# Substitutions in an antibody Fv against a GYD domain-containing protein

Target, a GYD domain-containing protein: MTTYIMLANWTDKGVHAVKDSPRRLDAAKKALKDMDGEFKSFFLTMGQYDIVAVYEAPDDAVAARFNLQLGMMGNIRTRTLKAFPEAAYREIINSLG

Starting Fv, with heavy (HC) and light (LC) chains each numbered sequentially: VH: EVKLVESGGDLVKPGGSLKLSCAASGFTFSDYYMSWVRQTPDKRLEWVATILPGTDLSYYPDSVKGRFTISRDNAKNTLYLQMSSLKSEDTAMYYCARGTKDDPGLIMYWGQGTTVTVSS VL: DIELTQSPSSLTVTAGEKVTMSCKSSQSEELIAFGGNDATWYQQKPGQPPKLLIYWTDVRHSGVPDRFTGSGSGRDFTLTISSVQAEDLAVYYCQNSFMGRITFGAGTKLELK

Structure prediction before any mutation:
Amino acid sequence: MTTYIMLANWTDKGVHAVKDSPRRLDAAKKALKDMDGEFKSFFLTMGQYDIVAVYEAPDDAVAARFNLQLGMMGNIRTRTLKAFPEAAYREIINSLG
Amino acid sequence: EVKLVESGGDLVKPGGSLKLSCAASGFTFSDYYMSWVRQTPDKRLEWVATILPGTDLSYYPDSVKGRFTISRDNAKNTLYLQMSSLKSEDTAMYYCARGTKDDPGLIMYWGQGTTVTVSS
Amino acid sequence: DIELTQSPSSLTVTAGEKVTMSCKSSQSEELIAFGGNDATWYQQKPGQPPKLLIYWTDVRHSGVPDRFTGSGSGRDFTLTISSVQAEDLAVYYCQNSFMGRITFGAGTKLELK
């Protein structure tokens, strides 16, 4: 399982129907579960991004497919970071010798 | 002004191939979803291909998947539809369609169309 | 696959009358929640390509007269022309999409007496 941080903004379409956003989130959670992934955290944010979320997926290809499916609905535009949780971060640093 | 001008429609025998072109102007071509939509003789509209902005990734309905390929040349502002293994049910007016930057399900502009006839 | 059912298939009306036409989606509630919750309407006049009329269910495209109104939610969408004009003679297509896959209705043909 690999961890990803999703940074998202609503598109104009997404804001037009923003009251549907919680239902869209619940459906996105189910779609990711059907791909053997899982949301770990979700935040409505103020600032440069409207939404920050953390999710896991089996590999980069699954994460890419999920991100593309979300974008193709036309409600959000995402930027995604591949992330190493603290334990993995510590292993990477320790491997430097 | 957004302009979309299709060309390359022709009479083709079943099993044949044809490449359609769409010359685009009046917008930053590479930034937009682009699609091909066809109108059959019974006046039904059918989506046949979409290409994503910023990449050359594309997707298709099952009816044409494996037979049709959408592509674009951003340097020439030209959209293409390569059609192969043509069938009589592919007979239609083919429209070039410009979407938006972020909603692949929205067609903002249509060309005038080019006619493809598949007949023995 | 999504099916869109437009009704009626045709209408014949007198200029100045109000016209309402329907578009119904076969989409499941689960997939509507994911993002398939709007309709797009196109007008096609004889001998012309389709033209965008209404998008996101109820937003008029630039230059579309305010006599055209889109509405609806869920699976049920409506196009209304409050007072039909002679230039409104056309076929009206509804359209939905899901994950970029586009589906059109069969159209409603509007004719004037």

All structures and binding effects below were computed predictions, plausible guesses rather than measurements.

## The light-chain loops and CDR-H3

Following HC D103G, LC F34Y and LC G35M, the target was predicted to be bound far worse than by the starting Fv, which remained the working design. HC D103 had formed a salt bridge with target K13, while LC F34 had rested on a hydrophobic patch of target A27, A28, A31, L70 and M73. LC G35 had only grazed target M73 and N75. The mutant could not be placed reliably on the target, so the lost charge, added hydroxyl and extra bulk all remained possible causes.

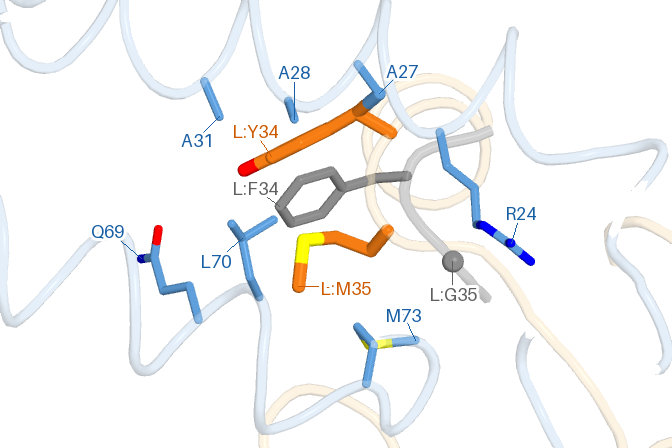
LC F34Y and G35M near target A27, A28, A31, L70 and M73, with old side chains gray, new ones orange and target residues blue. Only one of the repeated predictions is pictured each time, with dashes for its possible hydrogen bonds; the discussion ignores those that don't recur across predictions.

The LC M99L substitution was about neutral for predicted affinity and was not kept. In CDR-L3, leucine lay against target Q69 and M73 as methionine had, suggesting that either hydrophobic side chain would serve. The neighboring backbone hydrogen bond from LC G100 to target M72 disappeared without evident cost.

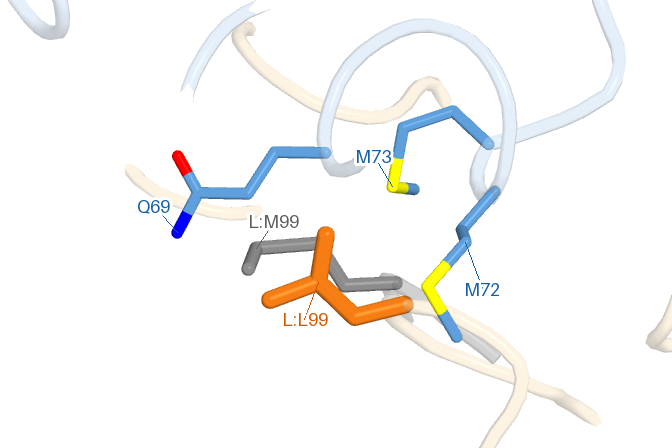
LC M99L beside target Q69, M72 and M73.

Where HC P104L, LC F34D, LC G35N and LC G100A were made, modelled affinity fell steeply. HC P104 and LC G100 had both contacted target M72, but the mutant gave no dependable arrangement to compare. An aspartate at LC 34 would have faced the hydrophobic patch, where burying a charge is costly, although its share of the loss could not be isolated.

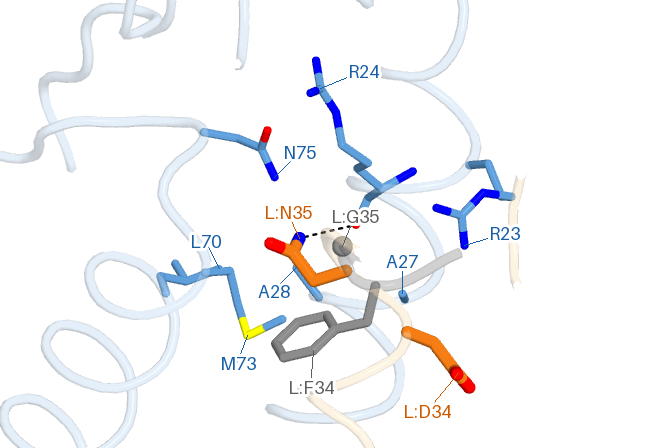
LC F34D and G35N near target A27, A28, L70, M73 and N75.

Following HC D103N alone, the target was expected to be bound less well than by the working design. This CDR-H3 aspartate had lain against target K13 and paired with its charge, whereas asparagine scarcely reached it. The LC G100 hydrogen bond to target M72 also went. Since asparagine is nearly the same size, and that bond had seemed dispensable earlier, the missing charge was the likelier cause.

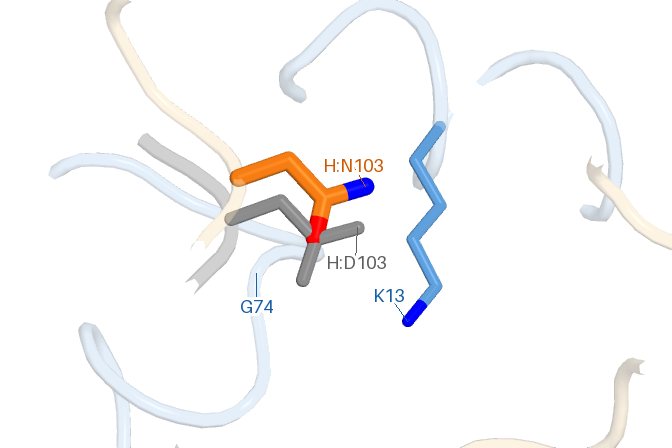
HC D103N beside target K13 and G74.

The LC F34W substitution enhanced predicted affinity, and this mutant became the working design. From CDR-L1, tryptophan met the same target residues as phenylalanine: A27, A28, A31, L70 and M73. Its larger ring system probably covered this helical surface more fully, with the small alanines leaving room for it.

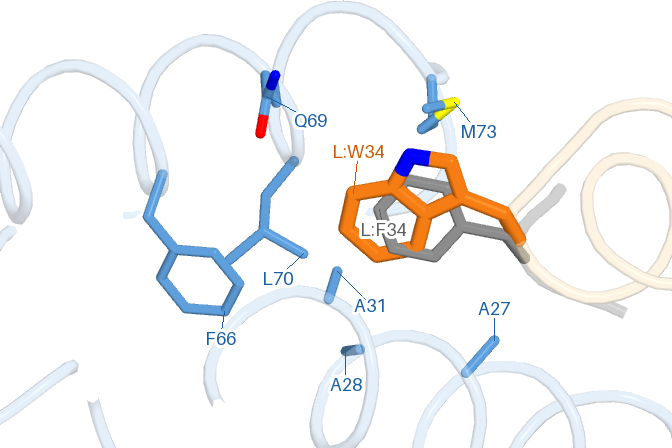
LC F34W among target A27, A28, A31, F66, Q69, L70 and M73.

## Around target H16, R77 and D20

Where LC A33L, W56A, F98M and M99V were combined, computed affinity dropped sharply, and the binding geometry became uncertain. LC W56 in CDR-L2 had spanned target D12, K13 and H16, a surface that alanine could hardly cover. That was one plausible cause, but LC A33 had also touched target R23, and LC F98 and M99 had both leaned on target M73.

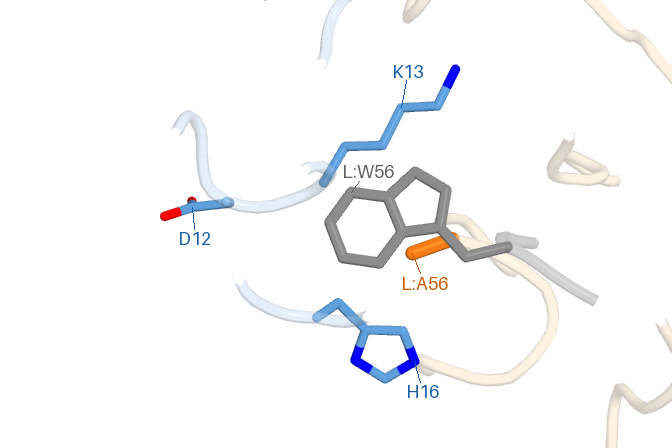
LC W56A beside target D12, K13 and H16.

Following HC D102A, LC E30R, LC F98L and LC G100P, predicted binding was far weaker. In the working design, HC D102 had touched target T11 and formed a salt bridge with target R77; alanine offered only a backbone hydrogen bond to that arginine. LC R30 lost glutamate's salt bridge to target K30, LC L98 merely brushed target M73, and LC P100 lacked the hydrogen bond to target M72.

Elsewhere, HC Y59 and P104 left target M72, and HC D103 lost its salt bridge. A new backbone hydrogen bond from LC G35 to target N75 apparently could not offset such widespread losses.

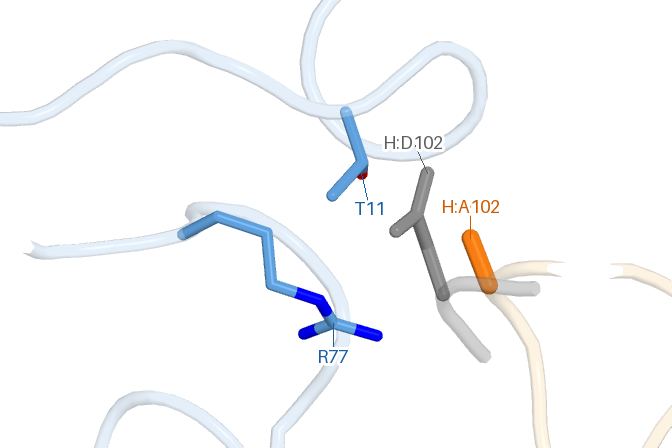
HC D102A beside target T11 and R77.

The HC D102L, HC P104Y, LC W34V and LC N37D substitutions together greatly reduced predicted affinity. No trustworthy complex emerged, so any explanation rested on the old contacts. Valine would have covered less of the hydrophobic patch, leucine could not pair with target R77, and tyrosine added bulk by target M72. LC N37 had hydrogen-bonded to target D20, which an aspartate might have repelled.

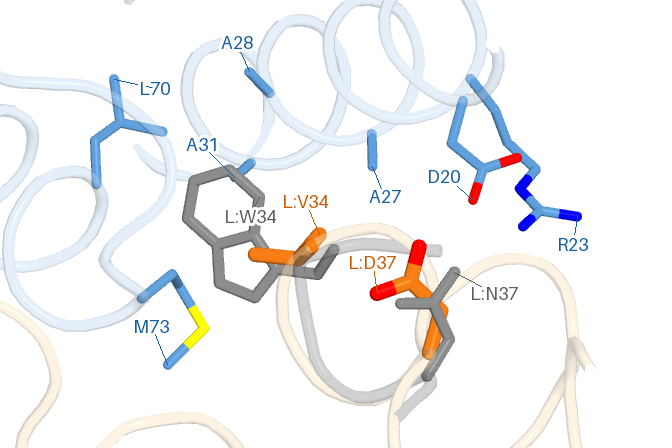
LC W34V and N37D near target D20, R23, A27, A28, A31, L70 and M73.

## CDR-L1 at target R23, and the heavy-chain loops

Where HC M108D, LC E30D, LC A33Y and LC M99L were made, modelled affinity climbed, and all four entered the working design. LC A33 had touched only target R23; tyrosine lay along both D20 and R23 and hydrogen-bonded to the arginine. Next door, LC W34 gained contact with target F66.

These gains seemed to outweigh several losses: the shorter LC D30 no longer reached target K30, and LC F98 and L99 came away from target M73. HC 108 made no lasting target contact in either form. Tyrosine looked the likeliest contributor, though this mutant alone could not establish that.

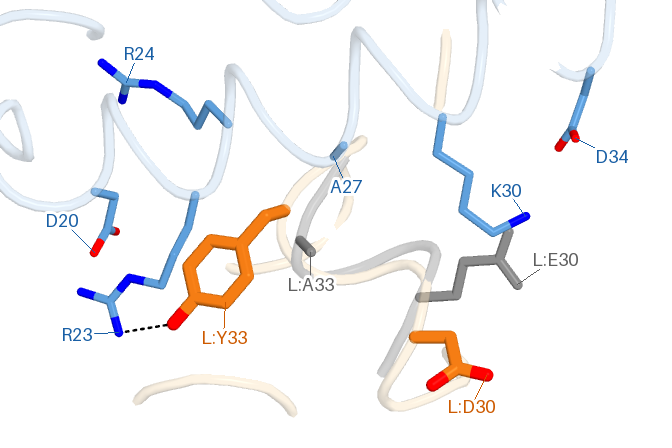
LC A33Y and E30D near target D20, R23, R24, A27 and K30.

Following HC L106F, the target was predicted to be bound worse than by the working design. Neither side chain at this CDR-H3 position held a contact with the target, so direct interactions did not explain the result. HC D102 came off target T11 while LC N37 gained a hydrogen bond to target D20, hinting that the bulkier ring had shifted nearby loops.

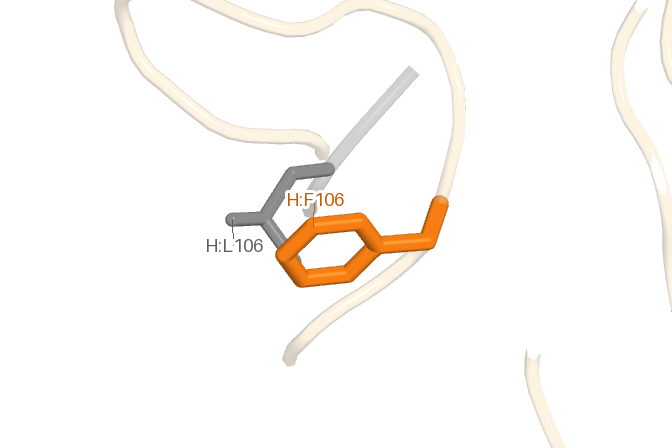
HC L106F, with no target residue near enough to draw.

The HC D102T substitution reduced computed affinity. Threonine still sat against target T11 but could not form the salt bridge with target R77. This single change suggested that the negative charge contributed something beyond filling the space.

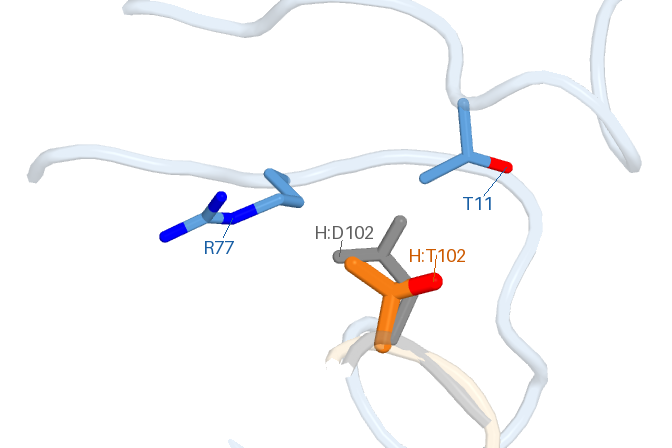
HC D102T beside target T11 and R77.

Where LC Y33A restored the original alanine, predicted affinity fell. The contacts with target D20 and R23, including the hydrogen bond, gave way to glancing touches on target R23, R24 and A27. LC W34 also withdrew from target F66 and Q69, although LC F98 and L99 regained target M73. This reversion isolated a benefit from the tyrosine, which may have helped seat the adjacent tryptophan as well as making its own contacts.

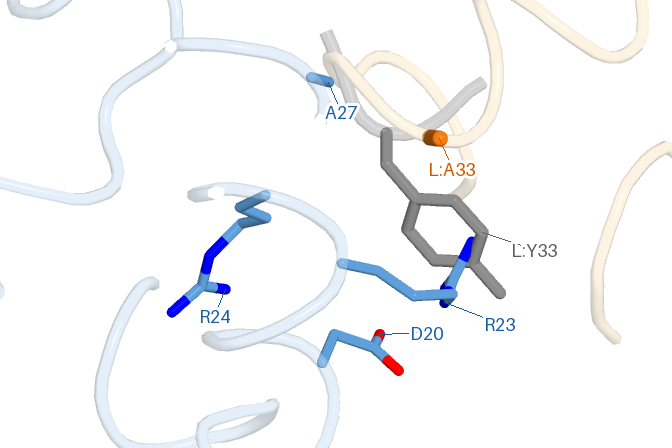
LC Y33A beside target D20, R23, R24 and A27.

Following HC Y59W, D102N and P104F, the target was expected to be held less tightly. In CDR-H2, tryptophan lost the contact that HC Y59 had made with target M72, and HC N102 engaged neither target T11 nor R77. HC F104 stayed against target M72, and LC N37 gained a hydrogen bond to target D20. The losses at HC 59 or HC 102 could each have accounted for the decline.

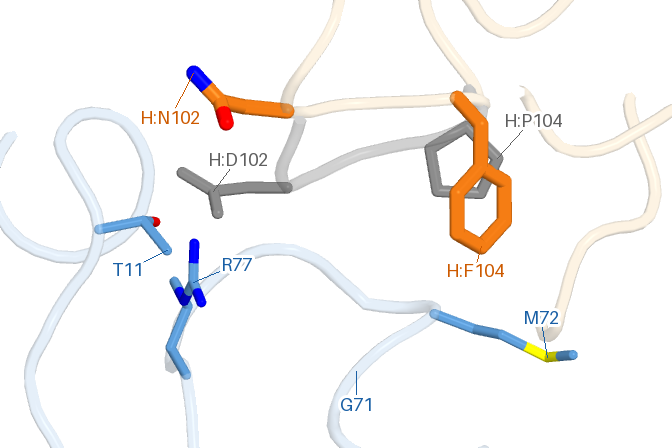
HC D102N and P104F near target T11, G71, M72 and R77.

The HC F29V, L57I and T100S substitutions enhanced predicted affinity, and all three were carried forward. None of the old residues had steadily touched the target, and among the new ones only HC I57 in CDR-H2 grazed it, at target L68. The contacts did not explain the gain; a subtle change in loop shape was possible.

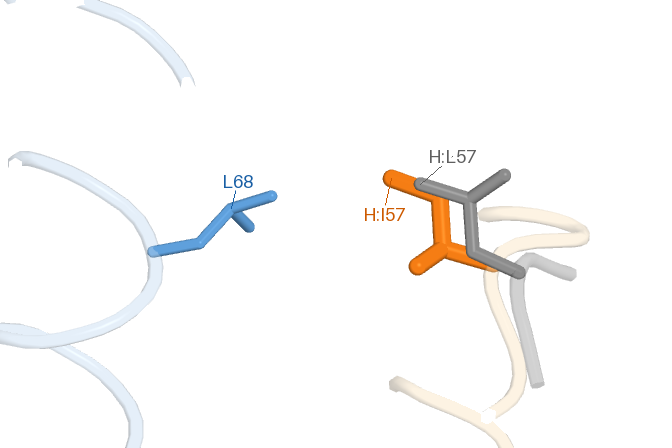
HC L57I beside target L68.

## Around target D20 and M72

Where HC D102Q, HC P104I and LC Y33D were made, modelled affinity fell far below that of the working design. HC Q102 only skimmed target T11 and R77. Target M72 lost its contacts with HC 104 and HC Y59, though it gained one with LC L99. LC D33 stayed against target R23 but no longer covered target D20, whose like charge may have disfavored it. Losses on both chains probably contributed.

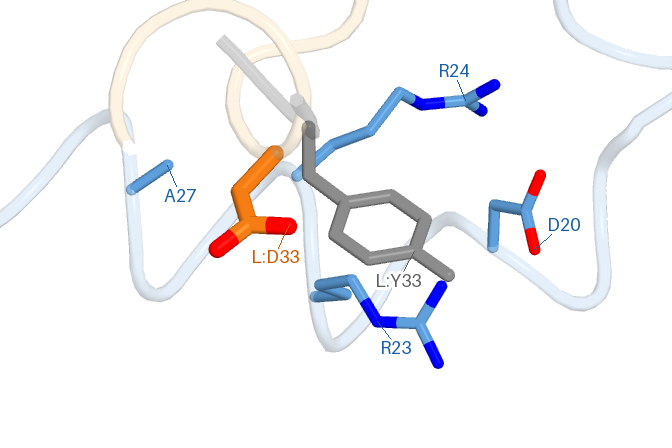
LC Y33D beside target D20, R23, R24 and A27.

Following HC I57N, LC N37D, LC D58N and LC G100A, the target was predicted to be bound far worse. LC D37 gained a salt bridge with target R24 but sat close to the negative charge of target D20, a possibly unfavorable trade. HC N57 lost the faint touch on target L68, and HC D102 left target T11. LC N58 preserved the hydrogen bond to target H16, and LC A100 grazed target M72 as glycine had. No single substitution could be held responsible.

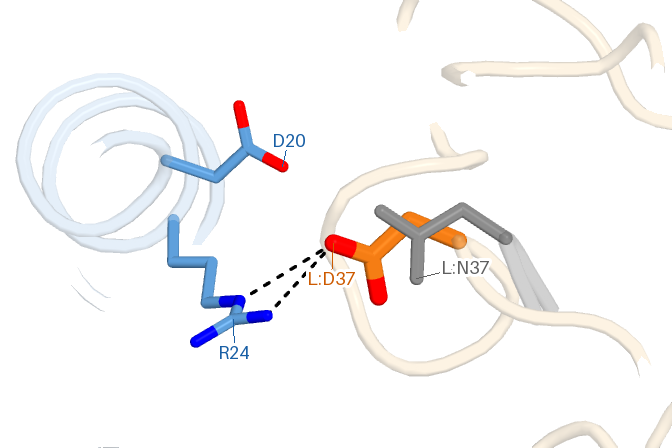
LC N37D beside target D20 and R24.

## The whole interface

The best design carried HC F29V, L57I, T100S and M108D with LC E30D, A33Y, F34W and M99L. It was predicted to bind far better than the starting Fv, and its interface was modelled with confidence.

Final Fv: VH: EVKLVESGGDLVKPGGSLKLSCAASGFTVSDYYMSWVRQTPDKRLEWVATILPGTDISYYPDSVKGRFTISRDNAKNTLYLQMSSLKSEDTAMYYCARGSKDDPGLIDYWGQGTTVTVSS VL: DIELTQSPSSLTVTAGEKVTMSCKSSQSEDLIYWGGNDATWYQQKPGQPPKLLIYWTDVRHSGVPDRFTGSGSGRDFTLTISSVQAEDLAVYYCQNSFLGRITFGAGTKLELK

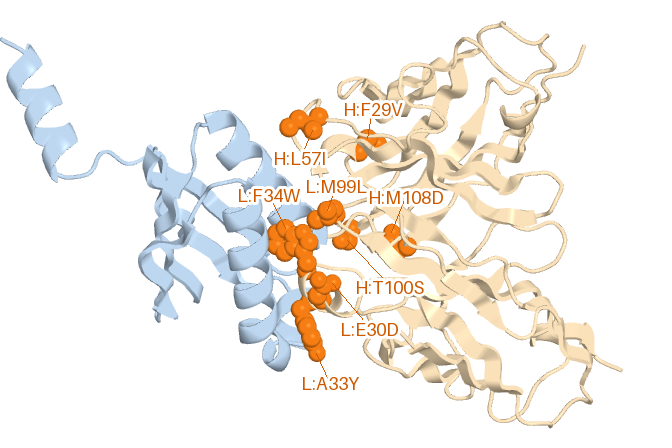
The final complex, with the target pale blue, the binder pale orange and side chains that differ from the start as orange spheres.

The predictions favored two adjacent aromatic residues in CDR-L1: tryptophan at LC 34 on the target's hydrophobic patch around A27, A31, L70 and M73, and tyrosine at LC 33 along target D20 and R23. In CDR-H3 they favored aspartates at HC 103, opposite target K13, and HC 102, beside target T11 and R77. Single substitutions supported all four preferences, although the R77 salt bridge was absent from the final model.

Other positions carried the modelled interface without being tested alone. HC L52, Y59 and P104 provided nonpolar surface for target M72, LC W56 covered target D12, K13 and H16, LC D38 paired with target K13, and LC D58 and V59 met target H16. Separately, LC 99 accepted either methionine or leucine by target Q69 and M73.

The predictions disfavored neutralizing HC D102 or D103, shrinking LC Y33 to alanine and placing phenylalanine at HC 106. With less certainty, because the changes came in groups, they also argued against small or charged residues at LC 34, removing the LC W56 ring, disturbing the contacts around target M72 and putting an acid beside target D20.